Mutating an antibody Fv against a Salmonella repeat protein

The target was an autotransporter-associated beta strand repeat-containing protein from Salmonella enterica.

Target sequence: STLELNTGGDFDNAISGSGQVVKSGDKTLTLSGSNTYTGGTTISGGTLVASNVEALGTGDVTDDAVLELNTGG

Starting Fv, numbered sequentially along each chain: VH: EVQLLESGGGLVQPGGSLRLSCAASGFTFSDDAMNWVRQAPGKGLEWVSSIYTYGDSTYYADSLKGRFTISRDNSKNTLYLQMNSLRAEDTAVYYCARLLGPSRLIWGQGTLVTVSS VL: QSVLTQPPSASGTPGQRVTISCTGTSSDIDLRLGVSWYQQLPGTAPKLLIYGNNKRASGVPNRFSGSKSGTSASLAISGLRSEDFADYYCGTLGLYSSAIVFGGGTRLEIK

This is the structural model for those sequences.
Amino acid sequence: STLELNTGGDFDNAISGSGQVVKSGDKTLTLSGSNTYTGGTTISGGTLVASNVEALGTGDVTDDAVLELNTGG
Amino acid sequence: EVQLLESGGGLVQPGGSLRLSCAASGFTFSDDAMNWVRQAPGKGLEWVSSIYTYGDSTYYADSLKGRFTISRDNSKNTLYLQMNSLRAEDTAVYYCARLLGPSRLIWGQGTLVTVSS
Amino acid sequence: QSVLTQPPSASGTPGQRVTISCTGTSSDIDLRLGVSWYQQLPGTAPKLLIYGNNKRASGVPNRFSGSKSGTSASLAISGLRSEDFADYYCGTLGLYSSAIVFGGGTRLEIK
């Protein structure tokens, strides 16, 4: 299964399970939580900001757009 | 075809300043994160700084100690690096680089900065 | 701090296959983010060969391939040719540092 996120701003709901997350659309989206999904992350448009080290779950990242790491620095 | 052309390098004395420019073409400049990476003579690649797409997020290597400022002008498709308080160890070829995804860099030709008395 | 370790040199003869390793030695290195490989011919700028661990950049021959396992990534070059004499660098994003991190580079020599 796939959770597609195409809105901007902060996504603060926990994301878990075996599915993948797809960031689409041209807006900037921040994932701020500690997420546990295992199906990986695909970034197909705009910018995805990971604001902590566990925001991208545990799977691989496939990135055709922008990933920004703002993880605590 | 993507092209990145750096300029502004040259010889400068320690303590001096330079501003590097990178003219971009062949892609939508405002969509991409941009970077400076340097390479001292005979040495490896060292990341210097990144700036993200809307100009608000910037990151710097710790070794710069606040001496360099990255900026961009999306209306001119140009990336900049303001380099102050230059030291001999800043001598390097400076590359402009387009970041596609988390680590995928497309490189310019480089401009040489020499810091020497 | 963050470190990507590559052997400083590698060598082979024409037609052979060689691999170059790239190993993360710090918690800053998370190969899920994708490893890229760059070729730098003498006197030139680096050129992207591989991104996302195993995807070839446009125009790169299929004798170049990439892979990862655990905390290590590998670049394989099959059918070695004299024009493959170059320095090779791996790179990725640093998870905690938000830096772009490069390996120290591997000088590949063709005998």

Nothing was measured at the bench; all structures and effects on binding were model predictions.

1. VH Y52M with VL Y96T underperformed the starting design, our initial reference, in silico. VH Tyr52 in CDR-H2 had rested on target Val66 and Glu68, while VL Tyr96 in CDR-L3 had covered target Val53. The mutant could not be placed reliably, perhaps for want of those aromatic surfaces.

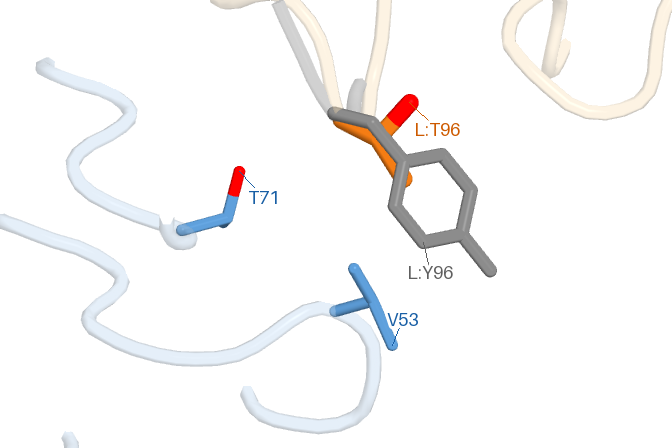
VL Y96T beside target Val53 and Thr71, with the old side chain gray, the new one orange and target residues blue. Throughout, dashed lines are the polar contacts of just the one model drawn; the text follows the consensus of the predictions, so the two can differ.

2. VH Y52W/G101K with VL G94V outperformed the reference. The pose shifted, with the larger VH Trp52 lying against target Glu68 and Leu69. Glu68 traded its partners VH Ser57 and Tyr59 for VH Thr53 and Tyr54. In CDR-H3, VH Lys101 lost glycine's backbone hydrogen bond to target Ala65, and VL Val94 made no lasting contact. No single mutation could be credited, and all three were carried forward as the new reference.

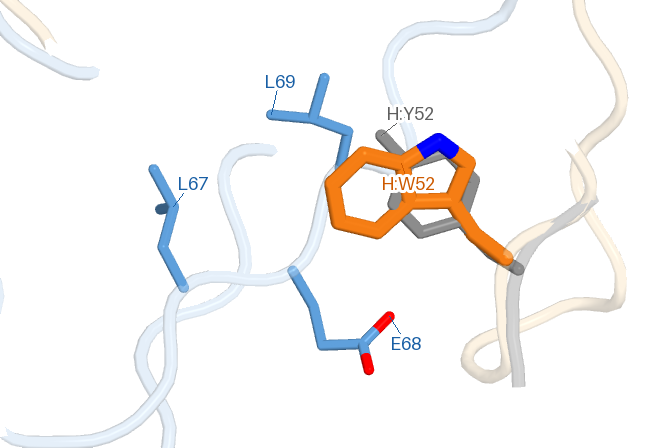
VH Y52W near target Leu67, Glu68 and Leu69, with the old binder laid onto the new pose.

3. VH Y54D with VL D30F/L95T underperformed badly and gave no dependable pose. VH Tyr54 had lain against target Val49, Glu68 and Asn70, so aspartate may have been repelled by Glu68. VL Leu95 had offered target Val53 and Leu56 more hydrophobic surface than threonine could, whereas VL Asp30 had only grazed target Thr58.

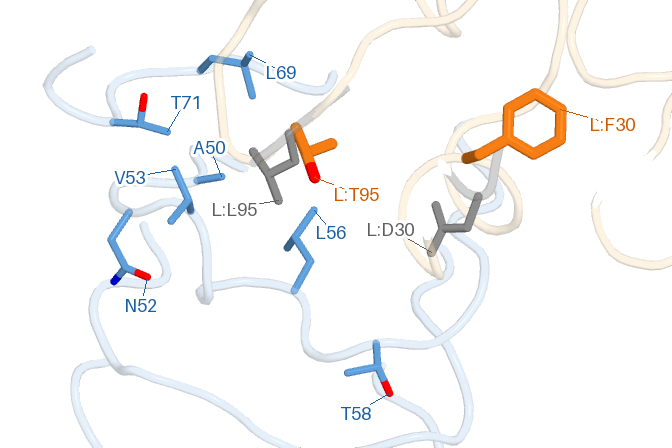
VL D30F/L95T laid onto the reference pose, near target Val53, Leu56 and Thr58.

4. The mutant carrying VH D31K and VL K55H underperformed. Histidine removed the CDR-L2 salt bridge to target Asp64, and VL Leu95 slipped off target Val53. VH Asp31 in CDR-H1 had been marginal, and lysine there found no stable partner despite the target's acidity.

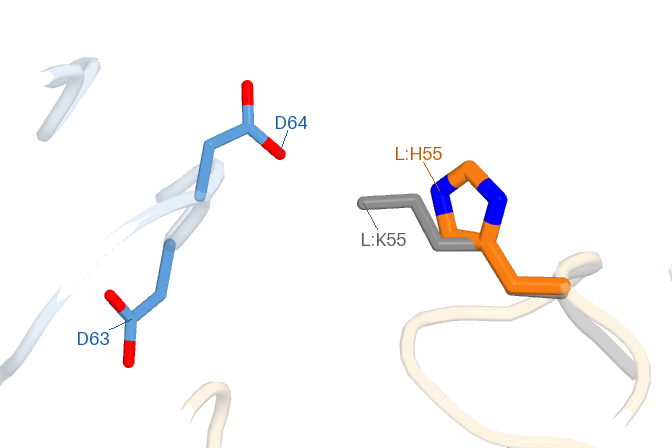
VL K55H beside target Asp63 and Asp64.

5. Combining VH Y54H with VL L33Q/L95F produced a large underperformance in silico. The complex could not be modelled with confidence. VL Leu33 in CDR-L1 had sat against target Val61 and Leu67, nonpolar strand residues that probably suited glutamine poorly, although the other mutations also altered packing positions.

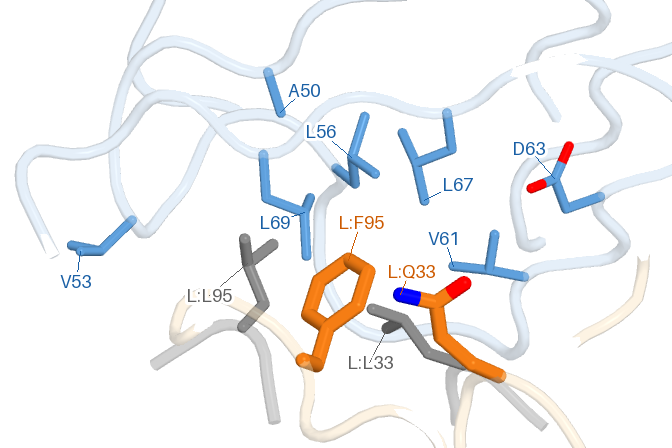
VL L33Q/L95F among target Val53, Leu56, Val61 and Leu67.

6. VH S57T with VL R32F/S98T underperformed by a wide margin, leaving the pose uncertain. VL Arg32 in CDR-L1 had hydrogen-bonded to the backbone of target Leu56, Gly57 and Gly59. A phenyl ring cannot donate such bonds, which made this the likeliest cause, though VL Ser98 had also bonded to target Thr71.

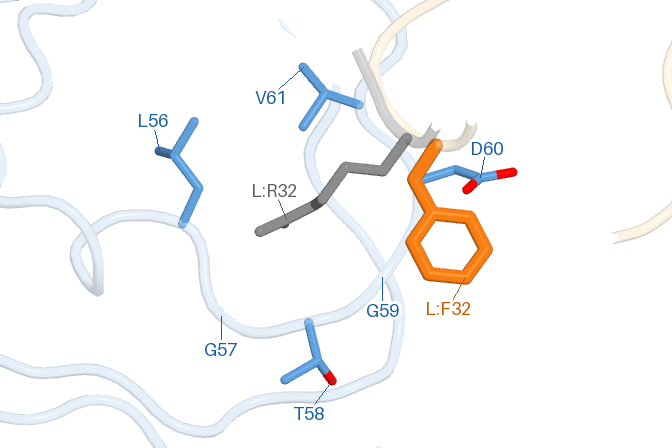
VL R32F laid onto the reference pose, beside target Leu56 through Val61.

7. VH Y59H with VL L33F/Y96T underperformed the reference. In CDR-H2, VH His59 lost tyrosine's hydrogen bonds to target Thr71 and its packing against Gly73. VL Phe33 extended its reach to target Leu56, and VL Thr96 settled against Val53, but the added packing apparently did not compensate.

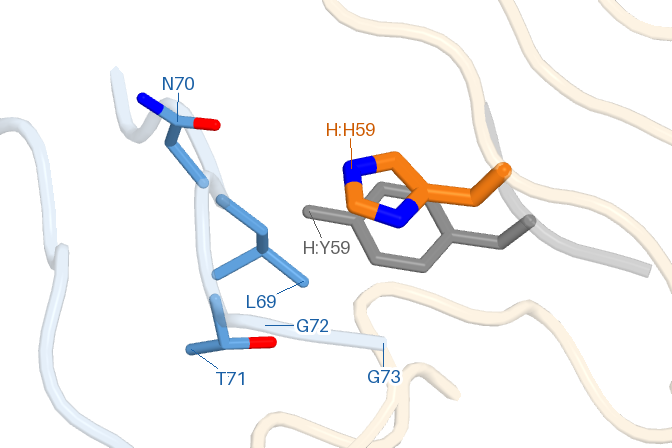
VH Y59H beside target Leu69 through Gly73.

8. With VH T53V and VL R32E/Y96D, the Fv underperformed severely. No trustworthy pose emerged. Valine lacked the hydroxyl that VH Thr53 had offered target Glu68. Glutamate at VL 32 could not donate to the target's loop carbonyls, and both new acids may have been unwelcome on an already acidic target.

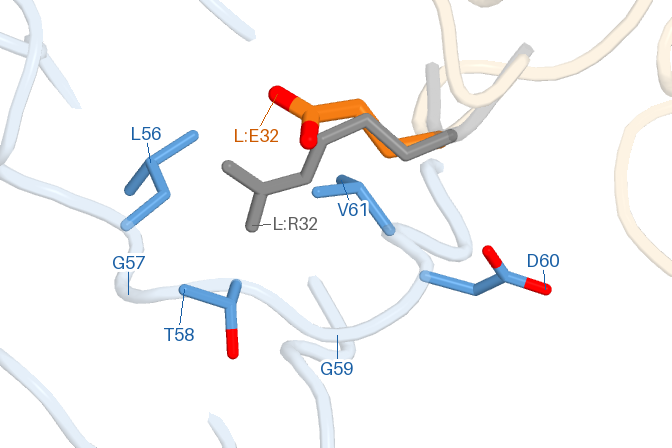
VL R32E laid onto the reference pose, beside target Leu56 through Val61.

9. VH D31L with VL L95F greatly underperformed in silico. Yet VL Phe95 kept target Val53 and Leu56 and added Ala50, Leu69 and Thr71, while VH 31 stayed peripheral. The contacts did not explain the result: touching more of the target was no guarantee of a better prediction.

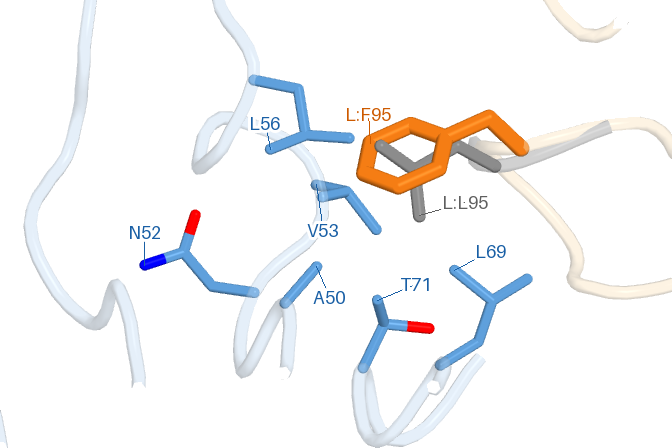
VL L95F among target Ala50, Val53, Leu56, Leu69 and Thr71.

10. VH Y54F with VL L95E/Y96R ran about level with the reference, which was retained. VL Glu95 preserved leucine's packing and hydrogen-bonded to the backbone of target Ala55 and Leu56, while VL Arg96 formed a salt bridge with target Glu54. VH Phe54 moved from target Glu68 and Asn70 toward Thr28, so gains and losses may have cancelled.

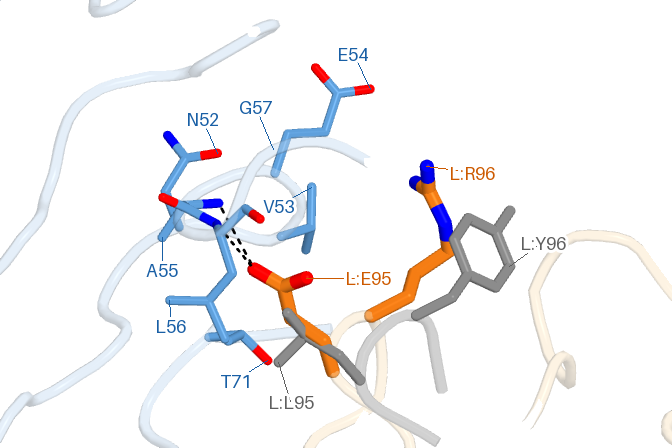
VL L95E/Y96R near target Val53, Glu54, Ala55, Leu56 and Thr71.

11. VH Y54T/P102K strongly outperformed the reference in silico and replaced it. VH Thr54 still met target Val49 and kept the backbone bond to Glu68, while its hydroxyl now bonded to Glu68 too. In CDR-H3, VH Lys102 leaned on target Asp64 and paired backbone to backbone with Ala65, plausibly using the amide hydrogen that proline lacks. VH Trp52 gained a bond to the backbone of target Leu69, although the VL Lys55 salt bridge disappeared. Either mutation, or both, could have driven the gain.

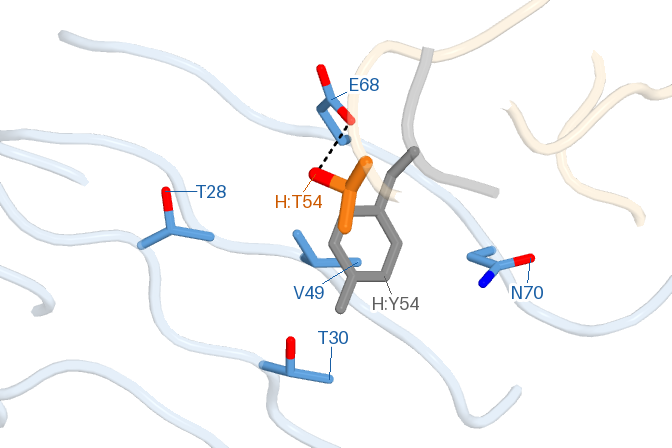
VH Y54T near target Val49, Glu68 and Asn70.

12. VL R32K/S97P underperformed the new reference. VL Lys32 kept the charge, but its side chain bonded only to the backbone of target Gly57, giving up Leu56 and Gly59. This suggested that arginine's broad guanidinium group mattered beyond its charge. VL Pro97 gained packing against target Gly73, while VH Trp52 lost its bond to target Leu69.

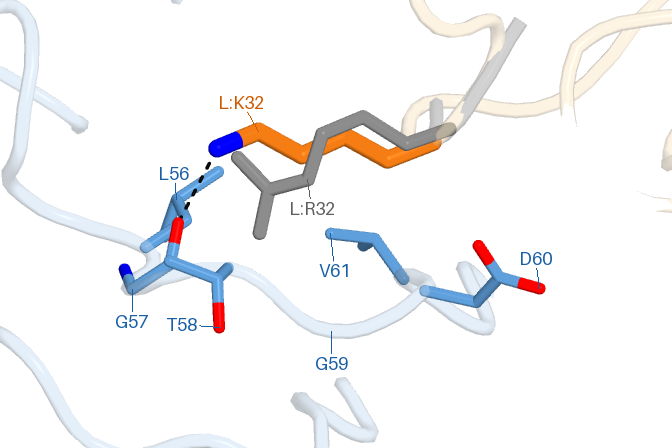
VL R32K beside target Leu56 through Val61.

13. VH S57E/Y59R underperformed heavily, with no reliable placement on the target. VH Ser57 had hydrogen-bonded to target Asn70, and VH Tyr59 had stretched along target Asn70 to Gly73, both packing and bonding. Flexible charged side chains presumably could not reproduce that fit.

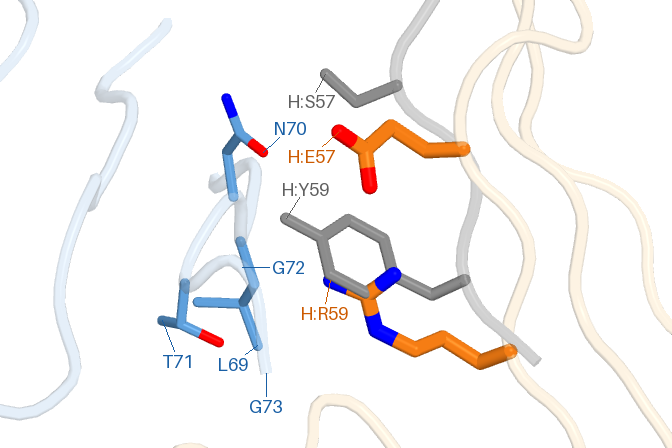
VH S57E/Y59R beside target Leu69 through Gly73.

14. Pairing VH S57K with VL S97N gave a mutant that underperformed. VH Lys57 touched target Asn70 without serine's hydrogen bond, and VL Asn97 remained at the fringe. VH Thr53 and Thr54 lost contacts with target Glu68 and Val49, respectively, suggesting a disturbance along CDR-H2.

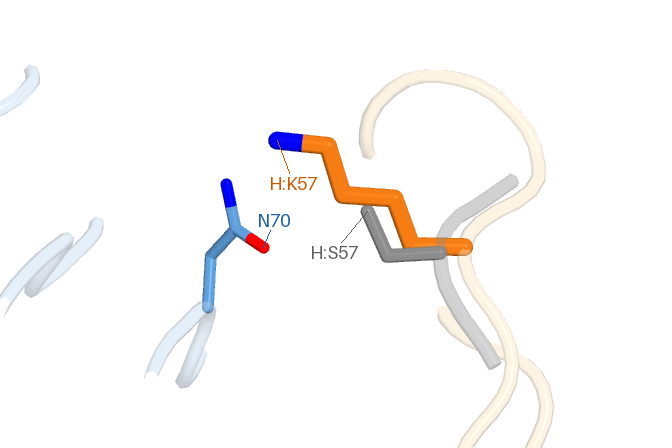
VH S57K beside target Asn70.

15. VL L95I/Y96R/A99I underperformed sharply in silico. VL Ile95 reached target Val61 but abandoned Val53 and Thr71, perhaps because of its beta branching. VL Arg96 made no salt bridge this time, and VL Ile99 found no consistent partner. CDR-H3 gained polar contacts with target Asp63 and Asp64, but CDR-H2 lost some with Leu69 and Gly72.

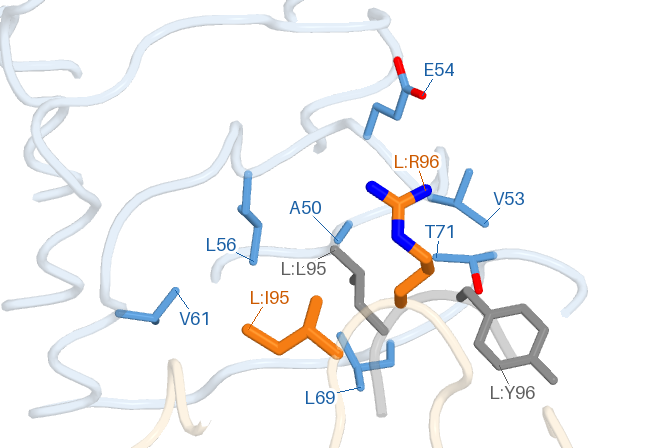
VL L95I/Y96R near target Val53, Glu54, Leu56, Val61 and Thr71.

The best design was therefore mutant 11, carrying VH Y52W/Y54T/G101K/P102K and VL G94V. It far outperformed the start in silico, with a confidently predicted interface.

Final sequence: VH: EVQLLESGGGLVQPGGSLRLSCAASGFTFSDDAMNWVRQAPGKGLEWVSSIWTTGDSTYYADSLKGRFTISRDNSKNTLYLQMNSLRAEDTAVYYCARLLKKSRLIWGQGTLVTVSS VL: QSVLTQPPSASGTPGQRVTISCTGTSSDIDLRLGVSWYQQLPGTAPKLLIYGNNKRASGVPNRFSGSKSGTSASLAISGLRSEDFADYYCGTLVLYSSAIVFGGGTRLEIK

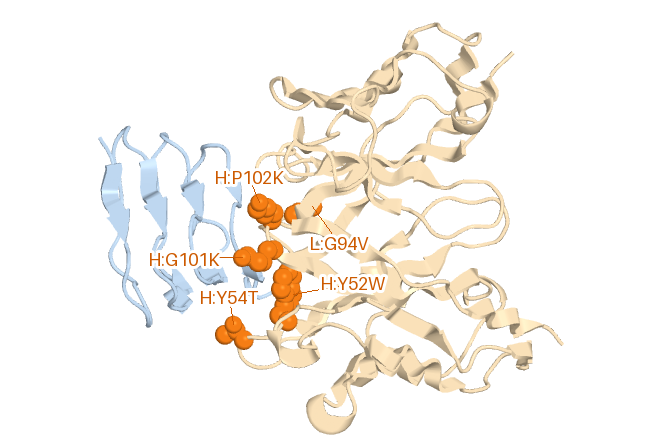
The final complex, with the target pale blue, the binder pale orange and side chains that differ from the start as orange spheres.

For this target, the predictions favored a CDR-H2 built around target Glu68 to Gly73: tryptophan at VH 52, small hydroxyl side chains at VH 53, 54 and 57, and tyrosine at VH 59. They also favored a VH 102 residue able to pair with the backbone of target Ala65, arginine at VL 32 for the target's Leu56 to Gly59 loop, and serine at VL 98 for target Thr71. Leucines at VL 33, 93 and 95 covered the target's hydrophobic Val53, Leu56, Val61, Leu67 and Leu69, although glutamate at VL 95 was tolerated in one combination.

The predictions disfavored replacing VL Arg32 or VH Tyr59, putting a charge at VH 57, or placing phenylalanine or a beta-branched residue at VL 95. Because every mutant combined mutations, each of these preferences remained an inference.